# Nanobody design review: a Corynebacterium PIN-domain protein

The target was a predicted nucleic acid-binding protein from Corynebacterium that contains a PIN domain.

Target sequence: MDRKEEPVRVAVDSNLFISLFLDEDENLNDRTEAVLGYDGFDVVLSTLVGIEGVGAVGMRKGASIGPIDNEEIQAARRFFDNADVLWMEVNRKVMLRARDYSTQFVIKPPDATVLACAVESGCEYLFTNDVGLIKHSDSIPGIEICPPPPLTFFPGEEKGFVLPDQPGGEAELPD

Starting nanobody, numbered sequentially rather than by an antibody scheme: QVQLQESGGGLVQPGGSLRLSCAASGTTISDDSMGWYRQAPGKERELVASINVFGVTFYAESVEGRFTISRDNVKNTLYLQMNSLKPEDTAMYYCRDRRYDSWGQGTQVTVSS

The predicted pose of the binder on its target:
């Protein structure tokens, strides 16, 4: 009873945050929020995810010349500025591993970088909705690349992560 | 010690169906990432389908929509339902427990008229 299992380290890819901030896929967003709020996970983010999660949100609003500033960018910045997560820097060890991933498996350099950060920080899972990245999961030792867990994996009623400055908090009704 | 025993292979005509089974002992398969792999003569072994601890499944593009991975946690058995079989599905099929890197001995599937 008194023995506690250590939380599992998990990484979250940029595309899940982009969907969340732009409200693109309700089911995926609920699962991402569940990952972020689950105390069984220690969430690790590559510093590149912090860059992509803000920048891609801005670019999807159609800007081709900067500066870009809107409500979604401000919400994304505030989220990452205040996130209670472990940050993994893109350092030389990450660069060397990412370079190998990119050339050995033909993984695009940004994806290879996020993956390398996840591996170097000891993550067991990298959560993403990128099927092209998921297909490499079996070939990469030490980590599983997959979509976020279905909501049925999480115990009890899910209280998902509430985005900063959202009026009224989570809109999900009980039952 | 983890042991995996495949069964259900055989000879089938194109368009036919087979269901492979992988009985496991020494582990609880719902706690492990499990997969089906295949190896045709002269080819590299390839992942066909997998199911992880979260219940998330993955399928190779060549089998998507035709094959279904599942498990029965009471029987501790992994399944692969193979429908609309094609000659290129001919291979030795293996069950793997990724956590322990344990493999079964394989079951032959041959799709031929």
């Amino acid at each position: 009873m008194d023995r506690k299992e250590e939380p599992v380290r998990v990484a979250v890819d940029s595309n899940l945050f982009i969907s969340l901030f732009l409200d693109e896929d309700e089911n995926l967003n609920d699962r991402t929020e569940a990952v972020l709020g689950y105390d069984g996970f220690d969430v690790v983010l590559s510093t590149l995810v912090g860059i992509e999660g803000v920048g891609a949100v801005g670019m999807r609003k159609g800007a081709s010349i900067g500066p870009i500033d809107n409500e979604e960018i401000q919400a994304a910045r505030r989220f990452f500025d205040n996130a209670d997560v472990l940050w993994m820097e893109v350092n030389r060890k990450v660069m060397l591993r990412a370079r190998d991933y990119s050339t050995q498996f033909v993984i695009k350099p940004p994806d290879a970088t996020v993956l390398a950060c996840a591996v170097e920080s000891g993550c067991e899972y990298l959560f993403t909705n990128d099927v092209g990245l998921i297909k490499h999961s079996d070939s990469i030792p030490g980590i599983e690349i997959c979509p976020p867990p279905p909501l049925t994996f999480f115990p009890g009623e899910e209280k998902g992560f509430v985005l900063p400055d959202q009026p009224g908090g989570e809109a999900e009704l009980p039952d | 010690q983890v042991q995996l025993q495949e069964s259900g292979g055989g000879l089938v005509q194109p368009g036919g169906s087979l269901r492979l089974s992988c009985a496991a002992s020494g582990t609880t398969i719902s706690d492990d990432s499990m997969g089906w792999y295949r190896q045709a003569p002269g080819k590299e072994r390839e992942l066909v389908a997998s199911i992880n601890v979260f219940g998330v499944t993955f399928y190779a593009e060549s089998v998507e929509g035709r094959f279904t991975i599942s498990r029965d946690n009471v029987k501790n058995t992994l399944y692969l339902q193979m429908n609309s079989l094609k000659p290129e599905d001919t291979a030795m099929y293996y069950c793997r427990d990724r956590r322990y890197d344990s493999w079964g001995q394989g079951t032959q599937v041959t799709v031929s008229s």

All structures were modelled and all binding effects predicted from them; nothing was measured.

## 1. V56I and F58L

V56I with F58L raised predicted affinity and became the baseline. In the binder's CDR2, I56 kept the packing on target P147, while L58 gave up the phenylalanine's contact with target K135 and only grazed I134. The pose shifted, and the contacts alone did not explain the gain.

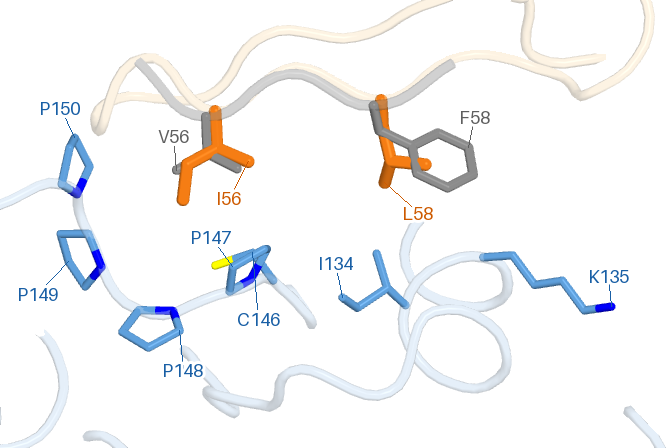
V56I and F58L near target I134, K135 and P147, with old side chains gray, new ones orange and target residues blue. Only one of the repeated predictions is pictured each time, with dashes for its possible hydrogen bonds; the discussion ignores those that don't recur across predictions.

## 2. F54L and I56V

F54L with I56V left predicted affinity about level, so the baseline stayed. In a shifted pose, binder L54 still met the hydrophobic patch of target F41, Y125, F127, P149 and F153 but lost C146, which binder V56 picked up along with P149. The two residues may simply have redistributed the packing.

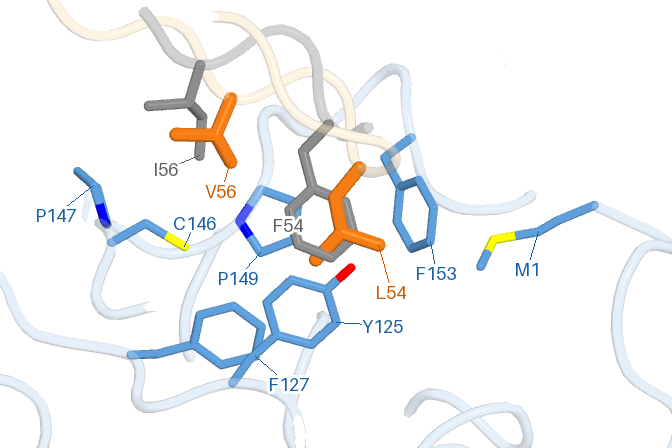
F54L and I56V beside target Y125, F127, C146 and P149.

## 3. N52G, V53Y and R98H

The variant carrying N52G, V53Y and R98H was expected to be a far weaker binder. In the baseline, N52 hydrogen-bonded to target E144, V53 lay against target Y125, and R98 in CDR3 bonded to the target backbone at S137, I140 and I143. The variant could not be placed reliably, though glycine and histidine seem too short to preserve those bonds.

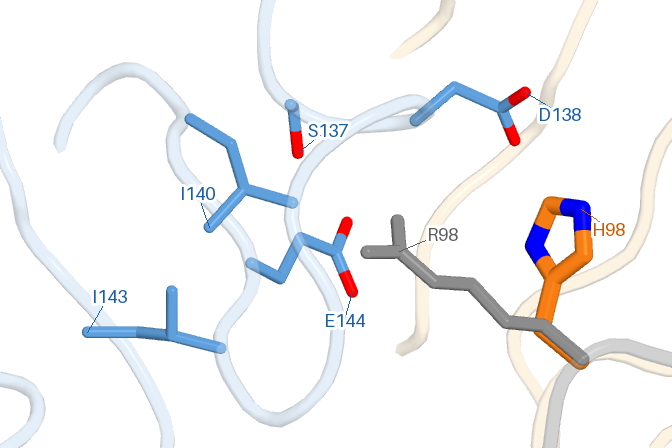
R98H, overlaid on the earlier pose, near target S137, I140 and I143.

## 4. F54Y, I56T and R96S

Together, F54Y, I56T and R96S were predicted to destabilize the complex greatly. Binder Y54 lost target F127 and C146, while T56 kept target P147. S96 gave up the salt bridge to target D138, although binder R98 formed one instead. Added hydroxyls on a hydrophobic surface and the missing arginine could both have contributed.

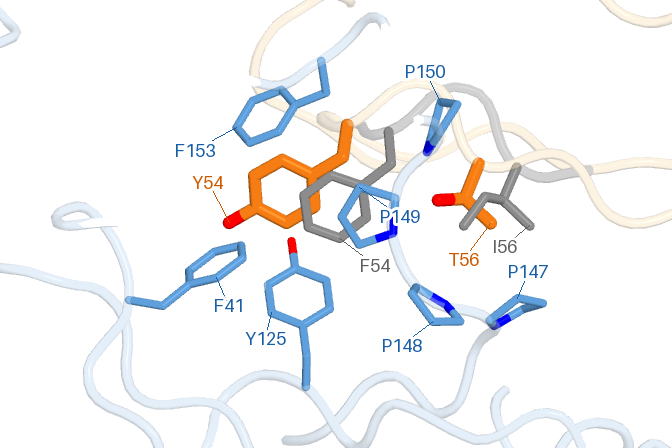
F54Y and I56T among target F41, Y125, P147 and F153.

## 5. F54T, R96K and R98H

Predicted affinity was far lower with F54T, R96K and R98H. No dependable pose emerged. The mutations put at risk the binder's packing on the aromatic patch, its salt bridge to target D138 and its bonds to the target backbone, so none could be singled out.

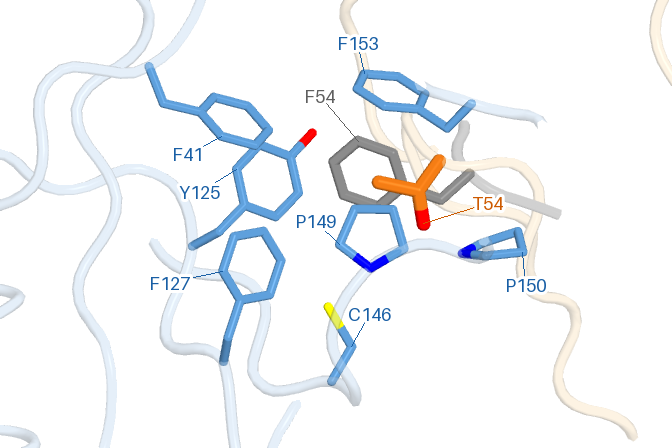
F54T with target F41, Y125, F127 and F153.

## 6. S33T, F54L and I56V

Combining S33T, F54L and I56V was predicted to stabilize the complex, and all three were carried forward. T33 in CDR1 kept serine's hydrogen bond to target E144 and added packing on it. As the pose shifted, binder L54 lost target F41 and C146, while V56 covered target C146, P147 and P149. Variant 2 differed only in lacking S33T, which points to threonine's extra methyl as the source of the gain in this setting.

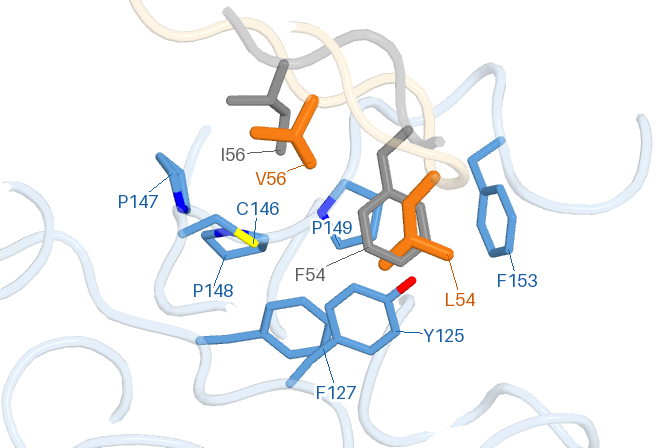
F54L and I56V against target Y125, F127, C146 and P147.

## 7. V56F and R98I

V56F with R98I gave a much lower predicted affinity, and the pose was uncertain. Phenylalanine may have been too bulky for valine's place on target C146, P147 and P149. An isoleucine side chain also cannot supply binder R98's hydrogen bonds or its salt bridge to target E144.

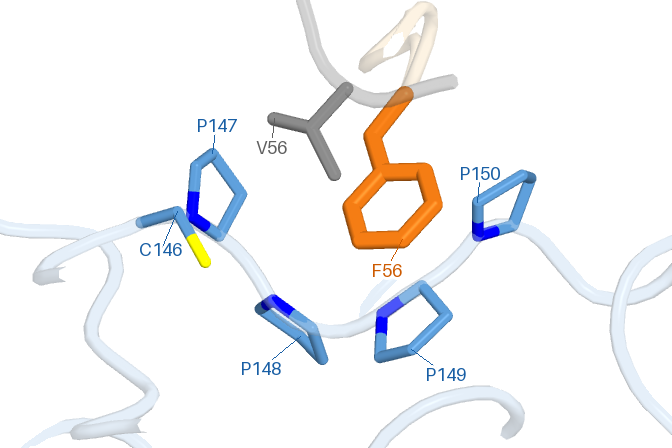
V56F beside target C146, P147 and P149.

## 8. I29V, T33S and V56T

A weaker binder was expected from I29V, T33S and V56T. Binder position 29 had no lasting contact either way. S33 kept its hydrogen bond to target E144 but lost the packing, and T56 retained only target P147. Both losses suggested that small nonpolar contacts mattered here.

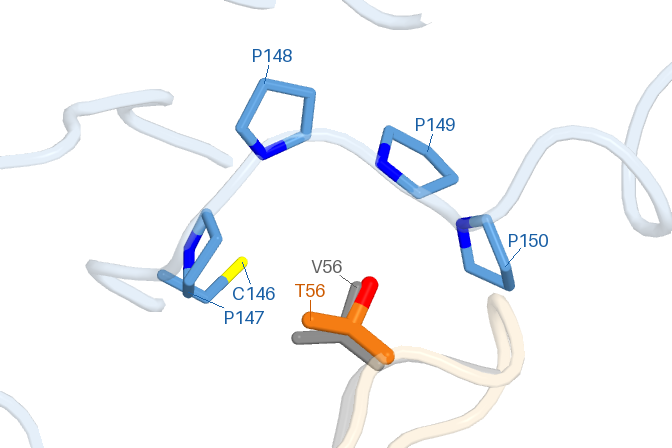
V56T alongside target C146, P147 and P149.

## 9. N52R, V56Y and L58Y

N52R, V56Y and L58Y were predicted to destabilize the complex severely. Larger side chains replaced those that bonded to target E144 and packed around target I134 and P147. Crowding was plausible, but there was no reliable pose to confirm it.

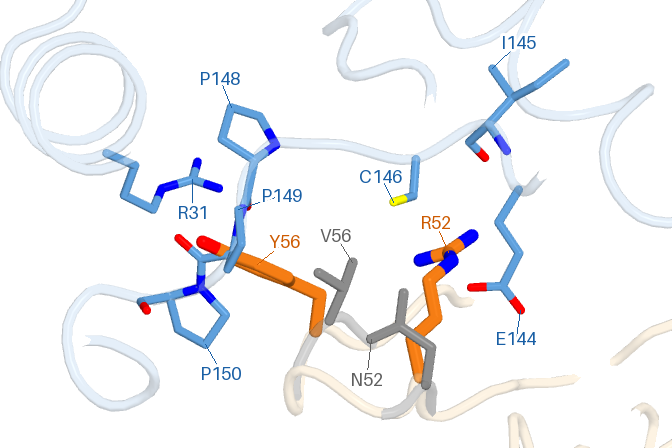
V56Y and N52R, overlaid on the earlier pose, near target E144, C146 and P149.

## 10. T33I, G55Q and L58Q

With T33I, G55Q and L58Q, predicted affinity fell steeply. Binder I33 packed on target E144 without the hydrogen bond, and Q55 rested on target P150, which glycine had only brushed. Q58 traded packing on target I134 and P147 for hydrogen bonds to E144 and the I145 backbone. The new contacts apparently did not repay those lost.

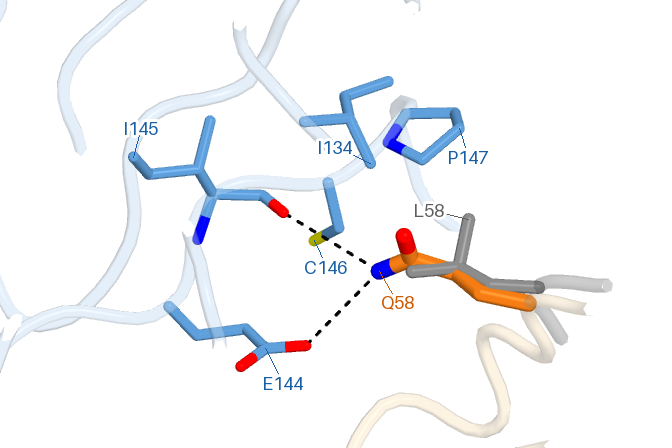
L58Q among target I134, E144, I145 and P147.

## 11. T33H, L54V and G55V

The T33H, L54V and G55V variant was expected to bind much more weakly. Binder H33 kept both kinds of contact with target E144, the shorter V54 lost target F127, and V55 packed on target P150. These modest changes hardly explained so large a drop; replacing glycine may have strained the loop.

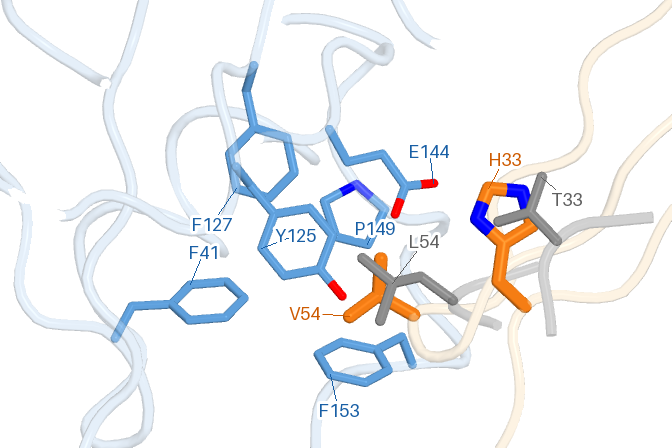
L54V and T33H with target Y125, F127 and E144.

## 12. N52V and L54I

N52V with L54I lowered predicted affinity sharply. In a shifted pose, binder V52 packed on target Y125 and E144 but lost asparagine's hydrogen bond, while I54 touched the same residues as leucine. A nonpolar group against the carboxylate was a likely cost, though isoleucine's branching could also have mattered.

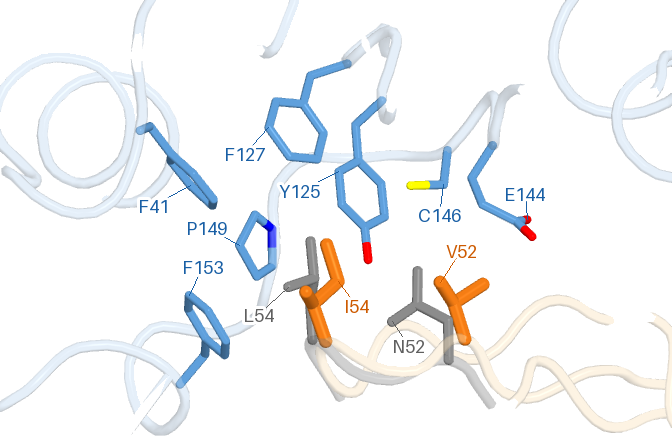
L54I and N52V near target Y125, F127 and E144.

## 13. L54I and V56G

Pairing L54I with V56G was predicted to destabilize the complex markedly, and gave no trustworthy pose. Glycine removed the side chain that had covered target C146, P147 and P149. L54I again shared in a large loss without being tested alone.

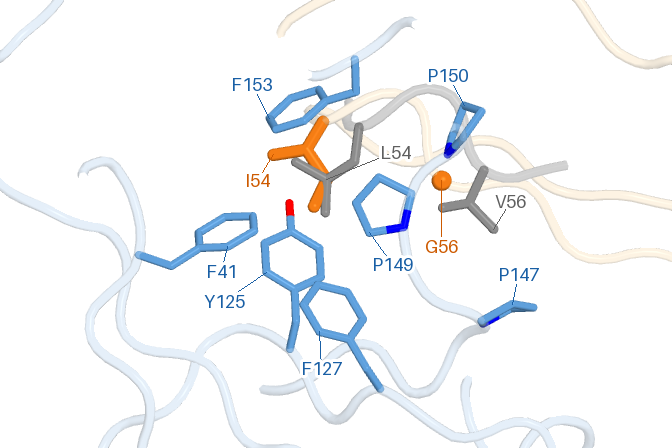
L54I and V56G beside target Y125, F127, P147 and P149.

## 14. V53P and T57I

V53P with T57I gave a far higher predicted affinity and became the baseline. The pose shifted, and binder I57 packed on target E170, where threonine had made no consistent contact. P53 only skimmed target Y125 and F153, but proline may have stiffened CDR2 in a useful shape. Neither mutation could be credited separately.

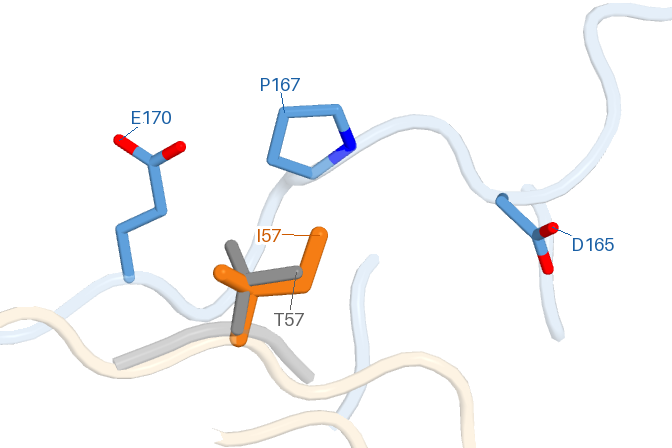
T57I near target D165, P167 and E170, with the old binder overlaid on the new pose.

## 15. L58N and Y59F

L58N with Y59F was expected to make a weaker binder. The pose moved, N58 lost leucine's packing on target I134, P147 and L173, and F59 lost tyrosine's contact with target E170. This end of CDR2 appeared to help hold the target's C-terminal stretch.

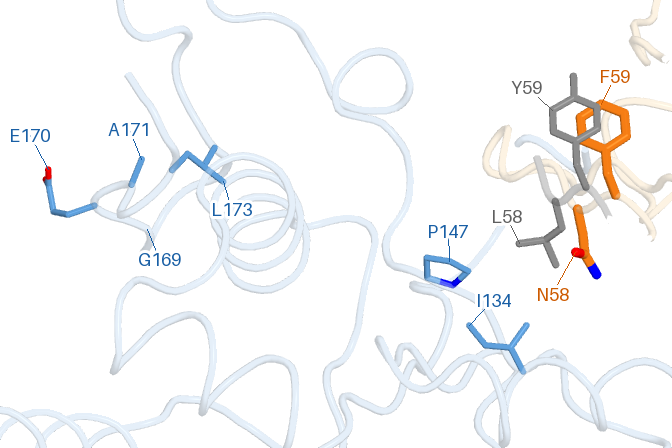
L58N and Y59F with target I134, P147, E170 and L173.

## 16. Y59R and R96K

Predicted affinity was essentially unchanged by Y59R and R96K, which were not kept. Binder R59 gained a salt bridge to target E170 and backbone hydrogen bonds to A171 and L173, and binder I57 also paired with the target backbone. However, K96 lost the bridge to target D138, and binder E46 approached the like-charged target D175. Gains and losses may have cancelled.

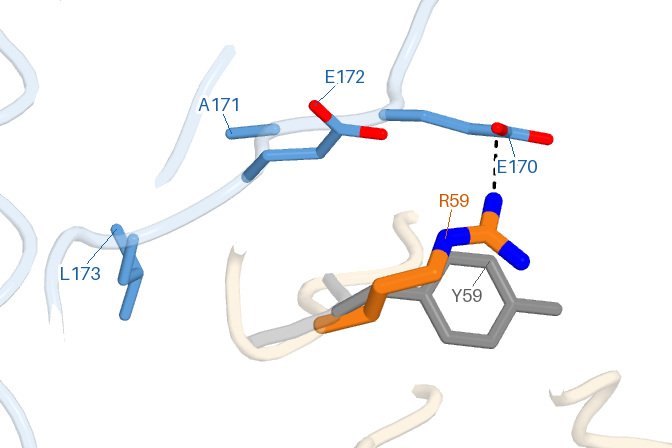
Y59R beside target E170, A171 and L173.

## 17. I57V and R98Y

I57V with R98Y left predicted affinity far lower. Binder V57 lost target E170, and Y98 merely grazed target D138 instead of bonding to S137, I140 and I143. The pose shifted, and binder T33 lost its packing on target E144. Tyrosine probably could not replace arginine's spread of hydrogen-bond donors, though I57V may have shared the cost.

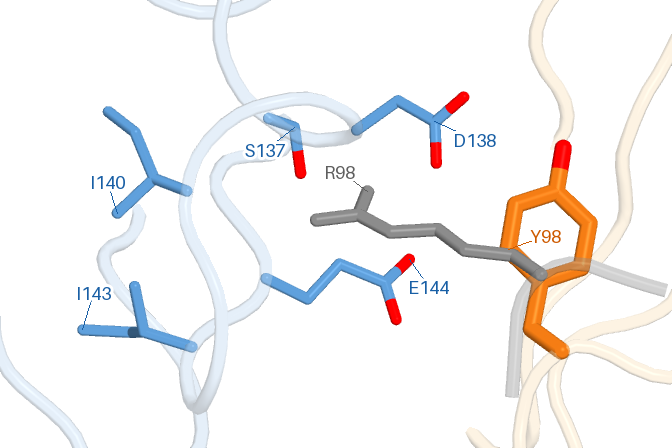
R98Y among target S137, D138, I140 and I143.

## What the predictions favored

Variant 14 was the best overall, with a far higher predicted affinity than the start. It carried S33T, V53P, F54L, T57I and F58L.

Final sequence: QVQLQESGGGLVQPGGSLRLSCAASGTTISDDTMGWYRQAPGKERELVASINPLGVILYAESVEGRFTISRDNVKNTLYLQMNSLKPEDTAMYYCRDRRYDSWGQGTQVTVSS

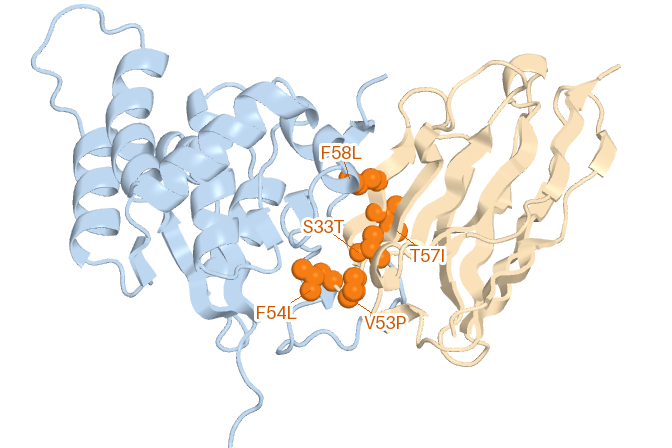
The final complex, with the target pale blue, the binder pale orange and side chains that differ from the start as orange spheres.

The predictions favored a compact hydrophobic CDR2: leucine or phenylalanine at 54 on the target's aromatic patch, valine or isoleucine at 56 on target P147, and leucine at 58 against target I134, P147 and L173. Binder P53 and I57 were favored as a pair, with I57 and Y59 resting on target E170.

They also favored polar partners for the target's acidic residues: binder T33 and N52 for E144, and binder Y37 and R96 for D138. Binder R98 bonded to the target backbone, and every variant replacing it had far lower predicted affinity, always alongside other mutations.

The changes to avoid, also judged from combinations, were replacing binder N52 or G55, beta-branched residues at 54, aromatics, threonine or glycine at 56, and polar residues at 58.